Engineer: The target is a protein disulfide-isomerase from Rhodopirellula, possibly a single domain of it: MAAMTVFIGLVSSTASAEMPIIGKVVSSLSASKVARPSATELVSADTPMWHDDFDSGWAAARRSGRPMLIFITSEDCRFCDAMKQNTFCDASIRSRLANGFVPIILRPDTNPNILARIPVTTYPTTLLAVPRGKVIAHRVGYQPPDRLHELLGLAPSSPN

The starting design is a 64-residue minibinder: MTILEKLKEKYPNDKDKAIKELTKYYGLQGFDAMVRGYQGNEEYYEKAEKYYDEFEEEKEELKQ

Predicted complex (target, then binder):
Amino acid sequence: MAAMTVFIGLVSSTASAEMPIIGKVVSSLSASKVARPSATELVSADTPMWHDDFDSGWAAARRSGRPMLIFITSEDCRFCDAMKQNTFCDASIRSRLANGFVPIILRPDTNPNILARIPVTTYPTTLLAVPRGKVIAHRVGYQPPDRLHELLGLAPSSPN
Amino acid sequence: MTILEKLKEKYPNDKDKAIKELTKYYGLQGFDAMVRGYQGNEEYYEKAEKYYDEFEEEKEELKQ
């Protein structure tokens, strides 16, 4: 039974194969997924698990000891969109986030109360914080991959 | 009455919901403290650390 709900840990909300080593029933569902096999596997292995609210991300940071990368966005934000499409789709950024950070995205539609109390006035804004709550660095505006790598490099080495 | 005591009373038979509400409470308080600390009010980093410690202790108590 292959299946699928999936990739919660892998965060491929898609490929959504629940237990792929299925016997045959390969019939309907497996057959369509087989048409594109390999790219999904690579993405799943290095796909960071983004939290879309701060409280879940902070709890995850506490459990893992990893620093948080907090990406704060607004409605109709071209530079936020560019950063999502270019920087956060970059393979080395994705791998680094998946393996060393807790990435958190805060949007007005999913986080209205937290953003309303502590309004960031320039978007996007990206914060780097340790699990105990200190913000150790931030960047304002669009950050291409090399600039985001510089920000990520300010995090303390976190063996545990 | 503390937030922990209020949640135990409100959700005596639903530990998962009590933990979700606790997480939401400390997430809001902790983020506020983090931002205020970064804006120059460094005493708020001490509050963020306090909220960090309180959350873990109270979550473990709810799991009992």
């Amino acid at each position: 039974m292959a299946a699928m709900t999936v990739f919660i840990g892998l965060v491929s909300s898609t490929a959504s194969a629940e237990m792929p080593i299925i016997g045959k029933v390969v019939s309907s569902l497996s057959a369509s997924k087989v048409a594109r096999p390999s790219a999904t596997e690579l993405v799943s292995a290095d796909t960071p698990m983004w939290h879309d609210d701060f409280d879940s991300g902070w709890a995850a940071a506490r459990r893992s000891g990893r620093p948080m990368l907090i990406f704060i966005t607004s409605e109709d934000c071209r530079f936020c969109d560019a950063m999502k499409q270019n920087t956060f789709c970059d393979a080395s950024i994705r791998s680094r986030l998946a393996n060393g950070f807790v990435p958190i995205i805060l949007r007005p539609d999913t986080n209205p109360n937290i953003l309303a109390r502590i309004p960031v006035t320039t978007y996007p804004t990206t914060l780097l914080a340790v699990p105990r709550g200190k913000v150790i660095a931030h960047r304002v505006g669009y950050q291409p991959p090399d600039r985001l790598h510089e920000l990520l490099g300010l995090a303390p080495s976190s063996p545990n | 009455m503390t937030i922990l005591e209020k949640l135990k009373e409100k959700y005596p038979n639903d530990k998962d919901k009590a933990i979700k509400e606790l997480t939401k409470y400390y997430g809001l308080q902790g983020f506020d403290a983090m931002v205020r600390g970064y804006q120059g009010n460094e005493e708020y980093y001490e509050k963020a650390e306090k909220y960090y410690d309180e959350f873990e202790e109270e979550k473990e108590e709810l799991k009992q």

What does the site look like?

Analyst: All structures and binding outcomes here are computed, not measured. The binder's second helix lays L28, F31, M34 and V35 across a hydrophobic target surface that includes F54, I114, I118 and V135. Its third helix meets a more basic region, around the target's R62, R132 and K134. Each mutant is compared with the reference, the best design so far, beginning with the starting sequence.

Engineer: What happens with G27A and L28P in the second helix?

Analyst: This mutant comes out far behind in the prediction and cannot be placed reliably on the target. In the reference, binder G27 lies close to target F54 and W58, while L28 rests against target I114 and R117. Proline may disrupt the helix, or alanine may crowd the interface, but their effects cannot be separated.

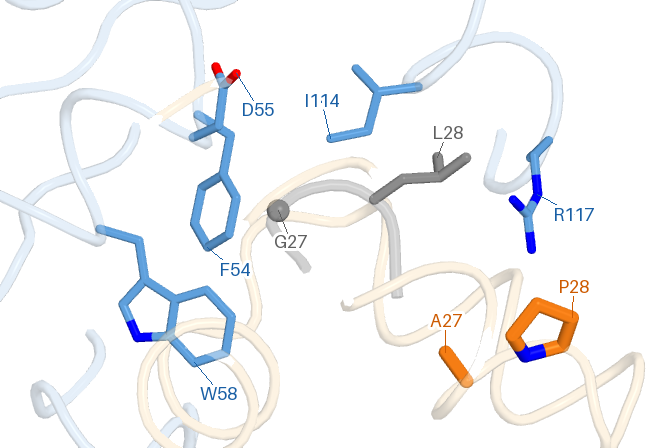
G27A and L28P overlaid on the reference pose, with old side chains gray, new ones orange, and target F54, D55, W58, I114 and R117 blue. Only one of the repeated predictions is pictured each time, with dashes for its possible hydrogen bonds; the description keeps to bonds found in a majority of the models.

Engineer: And Y26A with E49K?

Analyst: The pair is predicted to be very harmful, leaving no dependable binding arrangement. Binder Y26 originally only grazes target W58, as E49 does target R132. Lysine might repel that arginine, but such light contacts hardly explain so large a loss.

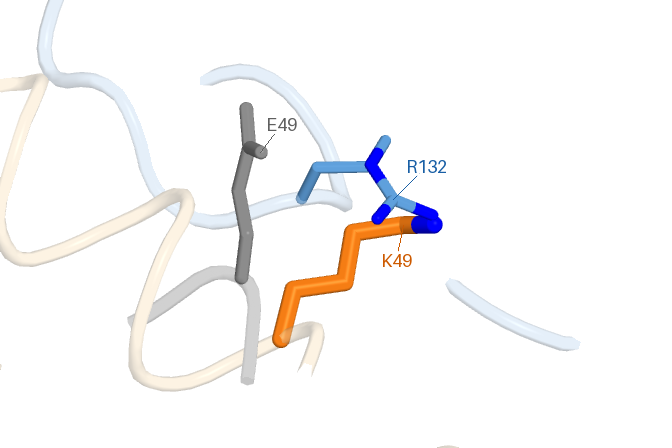
E49K overlaid on the reference pose beside target R132.

Engineer: What about Y45R and E49M in the third helix?

Analyst: The mutant underperforms in silico. Binder Y45 lies against target K134 and hydrogen-bonds to the backbone of V135, whereas arginine finds no lasting partner. The new methionine does touch target R132, apparently without compensating.

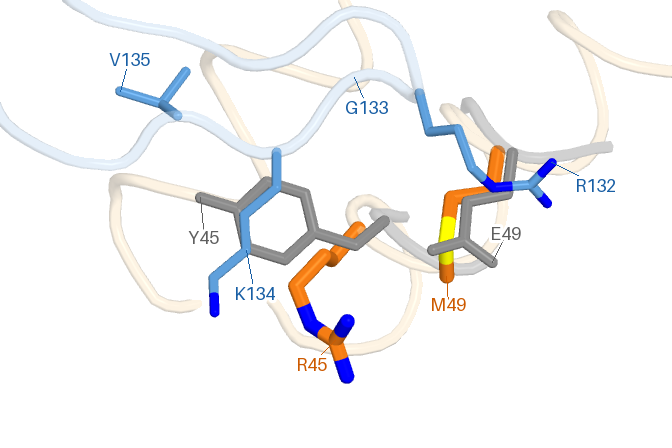
Y45R and E49M near target R132, G133, K134 and V135.

Engineer: How do A48D and Y52A fare?

Analyst: They come out behind in the prediction. Alanine still touches target W58 and R62, but lacks the tyrosine's hydrogen bond to R62 and its reach to P131 and R132. Binder D48 forms a salt bridge with target R62 while binder E56 loses its own, so the bridge merely changes hands.

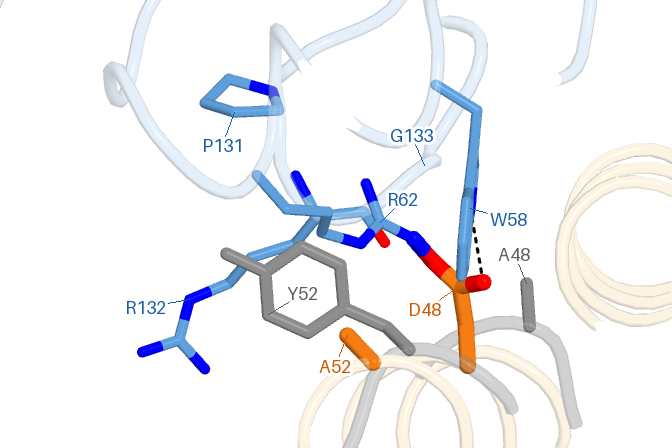
A48D and Y52A among target W58, R62, P131, R132 and G133.

Engineer: What does E56K do alone?

Analyst: It is predicted to be harmful. The glutamate's salt bridge to target R62 disappears, and lysine makes no stable contact. Binder Y52 and D53 also lose hold of target R132, suggesting that the disturbance spreads along the helix.

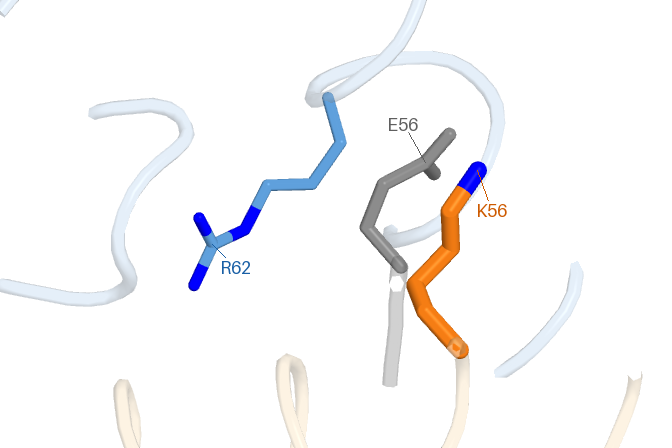
E56K beside target R62.

Engineer: And Y52R together with D53E?

Analyst: This mutant underperforms badly in silico, with no trustworthy placement. Binder Y52 normally sits among target W58, R62 and R132, and D53 pairs with R132. Another arginine there could be repelled, although the longer acid may also contribute.

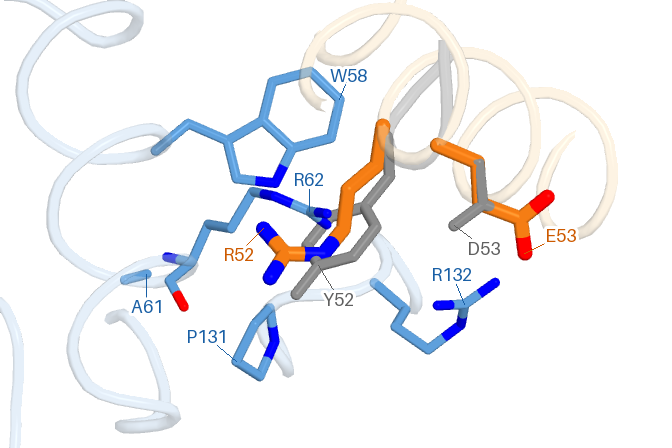
Y52R and D53E overlaid on the reference pose near target W58, R62, P131 and R132.

Engineer: What about the neutral replacement E56Q?

Analyst: It comes out behind in the prediction. Like lysine, glutamine loses target R62, and binder Y52 and D53 again let go of target R132. Since removing and reversing the charge both hurt, the negative charge itself probably matters.

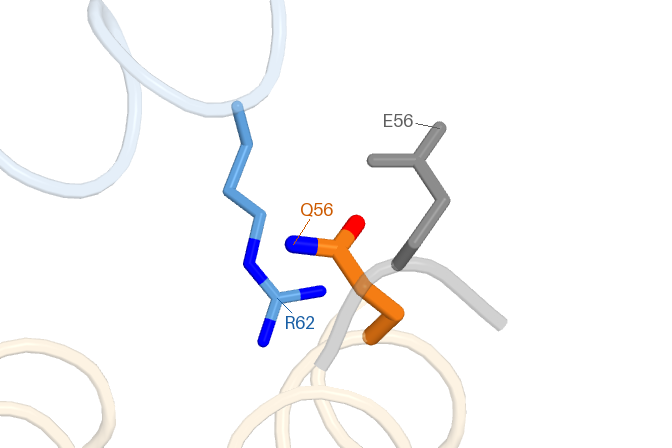
E56Q next to target R62.

Engineer: How about G30L and Y38H in the second helix?

Analyst: The mutant outperforms in silico and becomes the reference, carrying both replacements forward. Where glycine only brushes target W58, leucine reaches F54, W58 and G133. Histidine preserves the tyrosine's contacts with target V135 and H138, including the hydrogen bond to H138. Binder T23, Y26 and F55 also settle against target W58. Filling a hydrophobic gap is a plausible explanation, but neither replacement is tested alone.

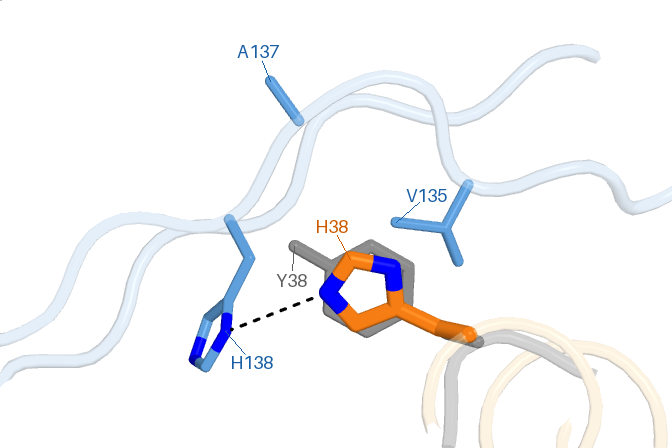
Y38H beside target V135, A137 and H138.

Engineer: What does T23I change?

Analyst: It is predicted to be harmless but no better, so it is not kept. Both side chains touch target D55, and isoleucine trades W58 for A59, seemingly an even exchange.

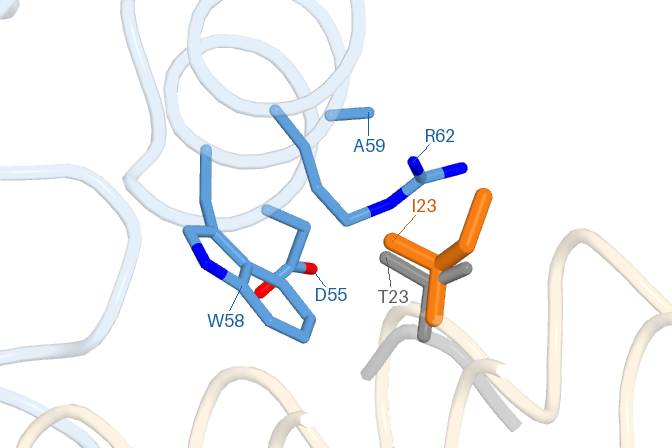
T23I near target D55, W58, A59 and R62.

Engineer: And Q39F, farther along that helix?

Analyst: It comes out far ahead in the prediction and joins the reference. Glutamine rests on target P119, whereas phenylalanine reaches V120, L127 and H138. The ring probably buries nonpolar surface that the amide leaves uncovered. Elsewhere, binder F31 gains target I70, and binder R36 hydrogen-bonds to the backbone of target R117.

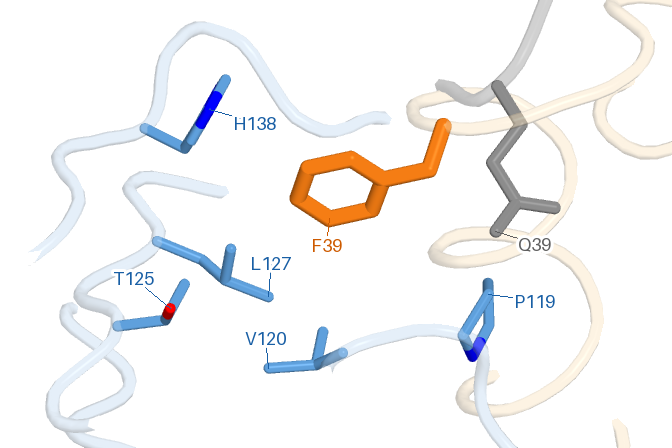
Q39F among target P119, V120, T125, L127 and H138.

Engineer: What happens with Y52M?

Analyst: The replacement is predicted to be very harmful. Methionine retains target W58, R62 and R132 but misses P131, and binder D53 loses its salt bridge to target R132. A flexible chain may support this region less well than tyrosine's flat ring.

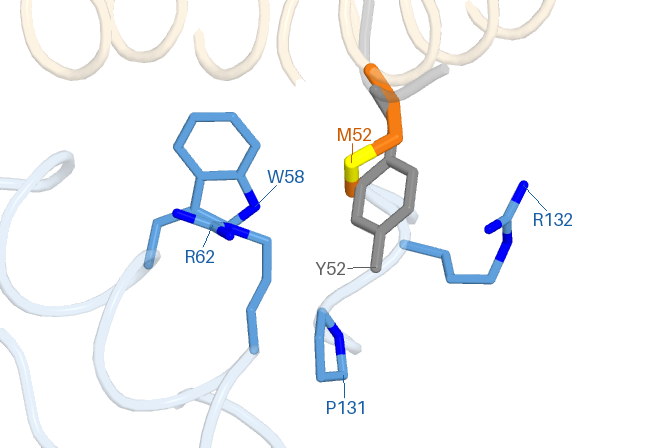
Y52M against target W58, R62, P131 and R132.

Engineer: And G27V with Y52W?

Analyst: Together they fall far behind in the prediction. Tryptophan touches the same target residues as tyrosine. Valine presses against target F54, D55 and W58, while binder T23 and Y26 lose target W58 and binder K24 loses target D55. Valine may wedge the helix away, though the bulkier tryptophan could share the blame.

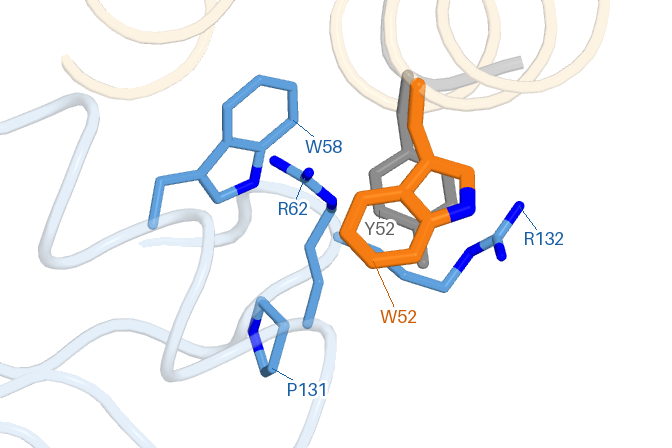
Y52W amid target W58, R62, P131 and R132.

Engineer: How do R36K and D53N compare?

Analyst: They come out level in the prediction, and the reference stands. Lysine gives up the hydrogen bond to the backbone of target R117, and asparagine holds target R132 by a hydrogen bond instead of a salt bridge. Neither original interaction appears essential.

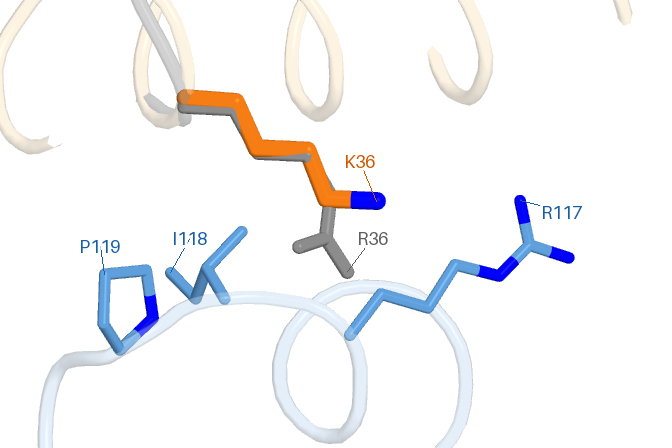
R36K near target R117, I118 and P119.

Engineer: What about F39G and Y45E?

Analyst: That mutant underperforms in silico. Glycine abandons target V120, L127 and H138. Glutamate only skims target K134 and lacks the tyrosine's hydrogen bond to the V135 backbone. Losing either ring could account for the decline.

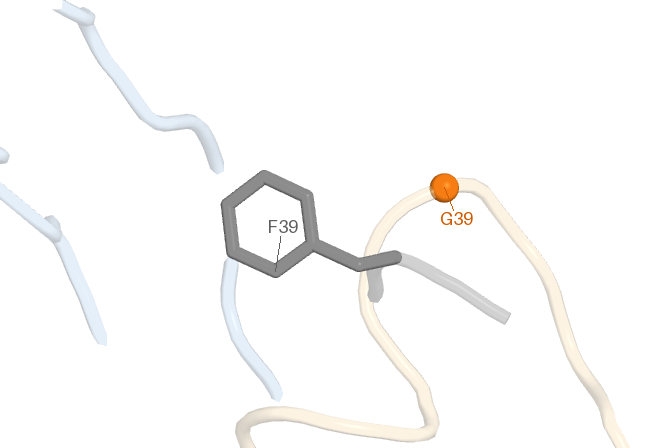
F39G with the old binder overlaid on the new pose, and no target residue near enough to draw.

Engineer: What does F31V do?

Analyst: It is predicted to be harmless, with no gain to carry forward. Valine keeps target F54 and I114 but no longer reaches I70, L106 or I118. A new hydrogen bond from binder Q29 to target R117 may offset part of that loss.

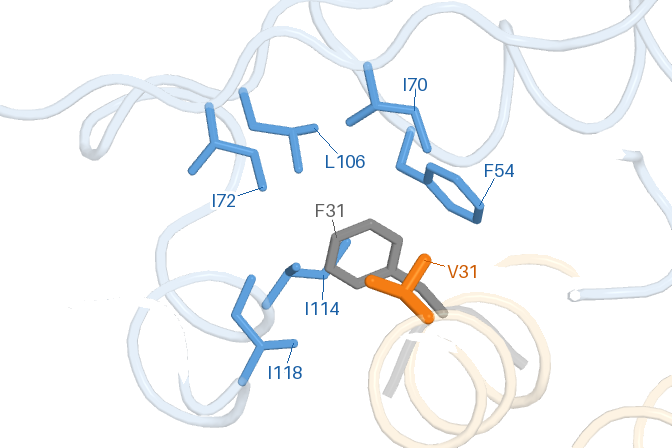
F31V facing target F54, I70, I72, L106, I114 and I118.

Engineer: And F39N?

Analyst: It underperforms by a wide margin in silico. Asparagine leaves target V120, L127 and H138 and only grazes P119. Binder F31 also loses target I70, and binder R36 its hydrogen bond. This supports a preference for a large nonpolar side chain, although the contacts don't clearly explain why the glycine-containing mutant suffers less.

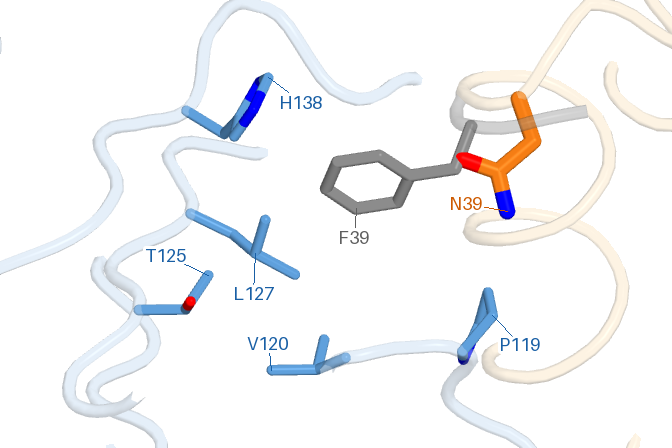
F39N near target P119, V120, T125, L127 and H138.

Engineer: How does L30H with R36Q fare?

Analyst: The combination is predicted to be very harmful. Histidine hydrogen-bonds to target W58 and the backbones of P131 and R132, but gives up leucine's contacts with F54 and G133. Glutamine loses target R117. Since the R36K mutant tolerates losing that hydrogen bond, histidine is the likelier cause, though it is not isolated.

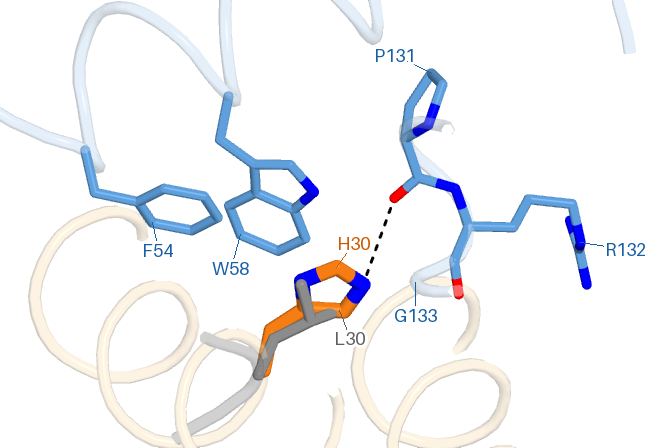
L30H among target F54, W58, P131, R132 and G133.

Engineer: What about F31M?

Analyst: It ties with the reference in silico and is not adopted. Methionine keeps all the phenylalanine's target partners except L106, and binder Q29 again bonds to target R117. This position seems to accept varied hydrophobic shapes.

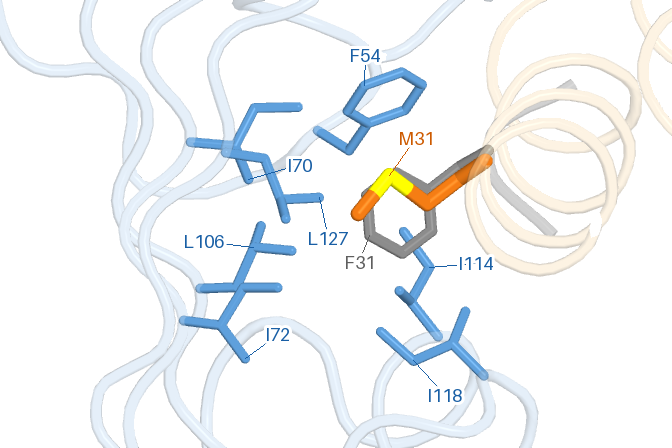
F31M facing target F54, I70, L106, I114 and I118.

Engineer: And H38I?

Analyst: The mutant comes out behind in the prediction. Isoleucine touches target L127, V135 and H138 but cannot supply the hydrogen bond to H138. Neighbouring binder F39 also loses target V120 and L127, so the cost may combine a missing polar link with a displaced ring.

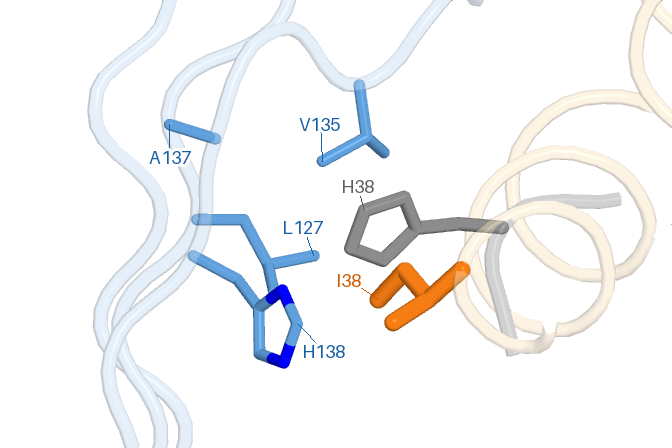
H38I beside target L127, V135, A137 and H138.

Engineer: Which design is best overall?

Analyst: The one carrying G30L, Y38H and Q39F, which comes out far ahead of the start in the prediction and has a confidently modelled interface: MTILEKLKEKYPNDKDKAIKELTKYYGLQLFDAMVRGHFGNEEYYEKAEKYYDEFEEEKEELKQ

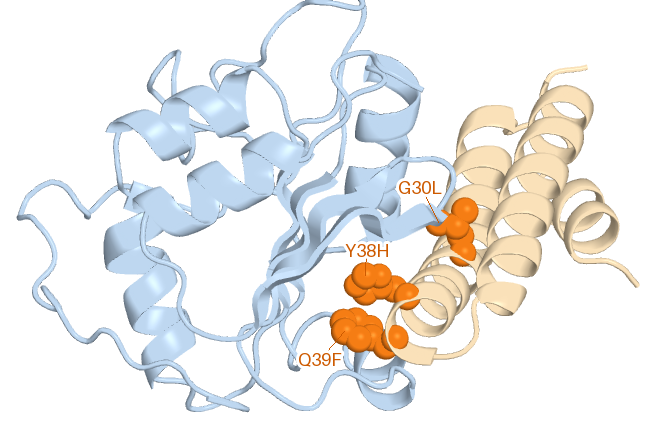
The final complex, with the target pale blue, the binder pale orange, and the side chains from G30L, Y38H and Q39F as orange spheres.

Engineer: So what does this target want from a binder?

Analyst: On the binder's second helix, the predictions favor hydrophobic coverage. The clearest case is phenylalanine at 39, against target V120, L127 and H138. They also favor leucine at 30 against target F54 and W58, together with a hydrogen-bonding ring at 38 facing target H138. Binder position 31 accepts phenylalanine, methionine or valine, and 23 and 36 allow some variation.

On the third helix, they favor tyrosine at 52 among target W58, R62, P131 and R132, and an acid at 56 opposite target R62. Binder Y45 seems worth keeping for its bond to the target's V135 backbone, while binder position 53 can hold aspartate or asparagine.

They argue against polar amides at binder position 39, methionine at 52, and added positive charge near the target's basic residues. Enlarging binder G27, or placing proline at 28 or histidine at 30, also looks risky, though that evidence comes from paired replacements. A new hydrogen bond or salt bridge does not guarantee better predicted binding when existing packing is lost along the way.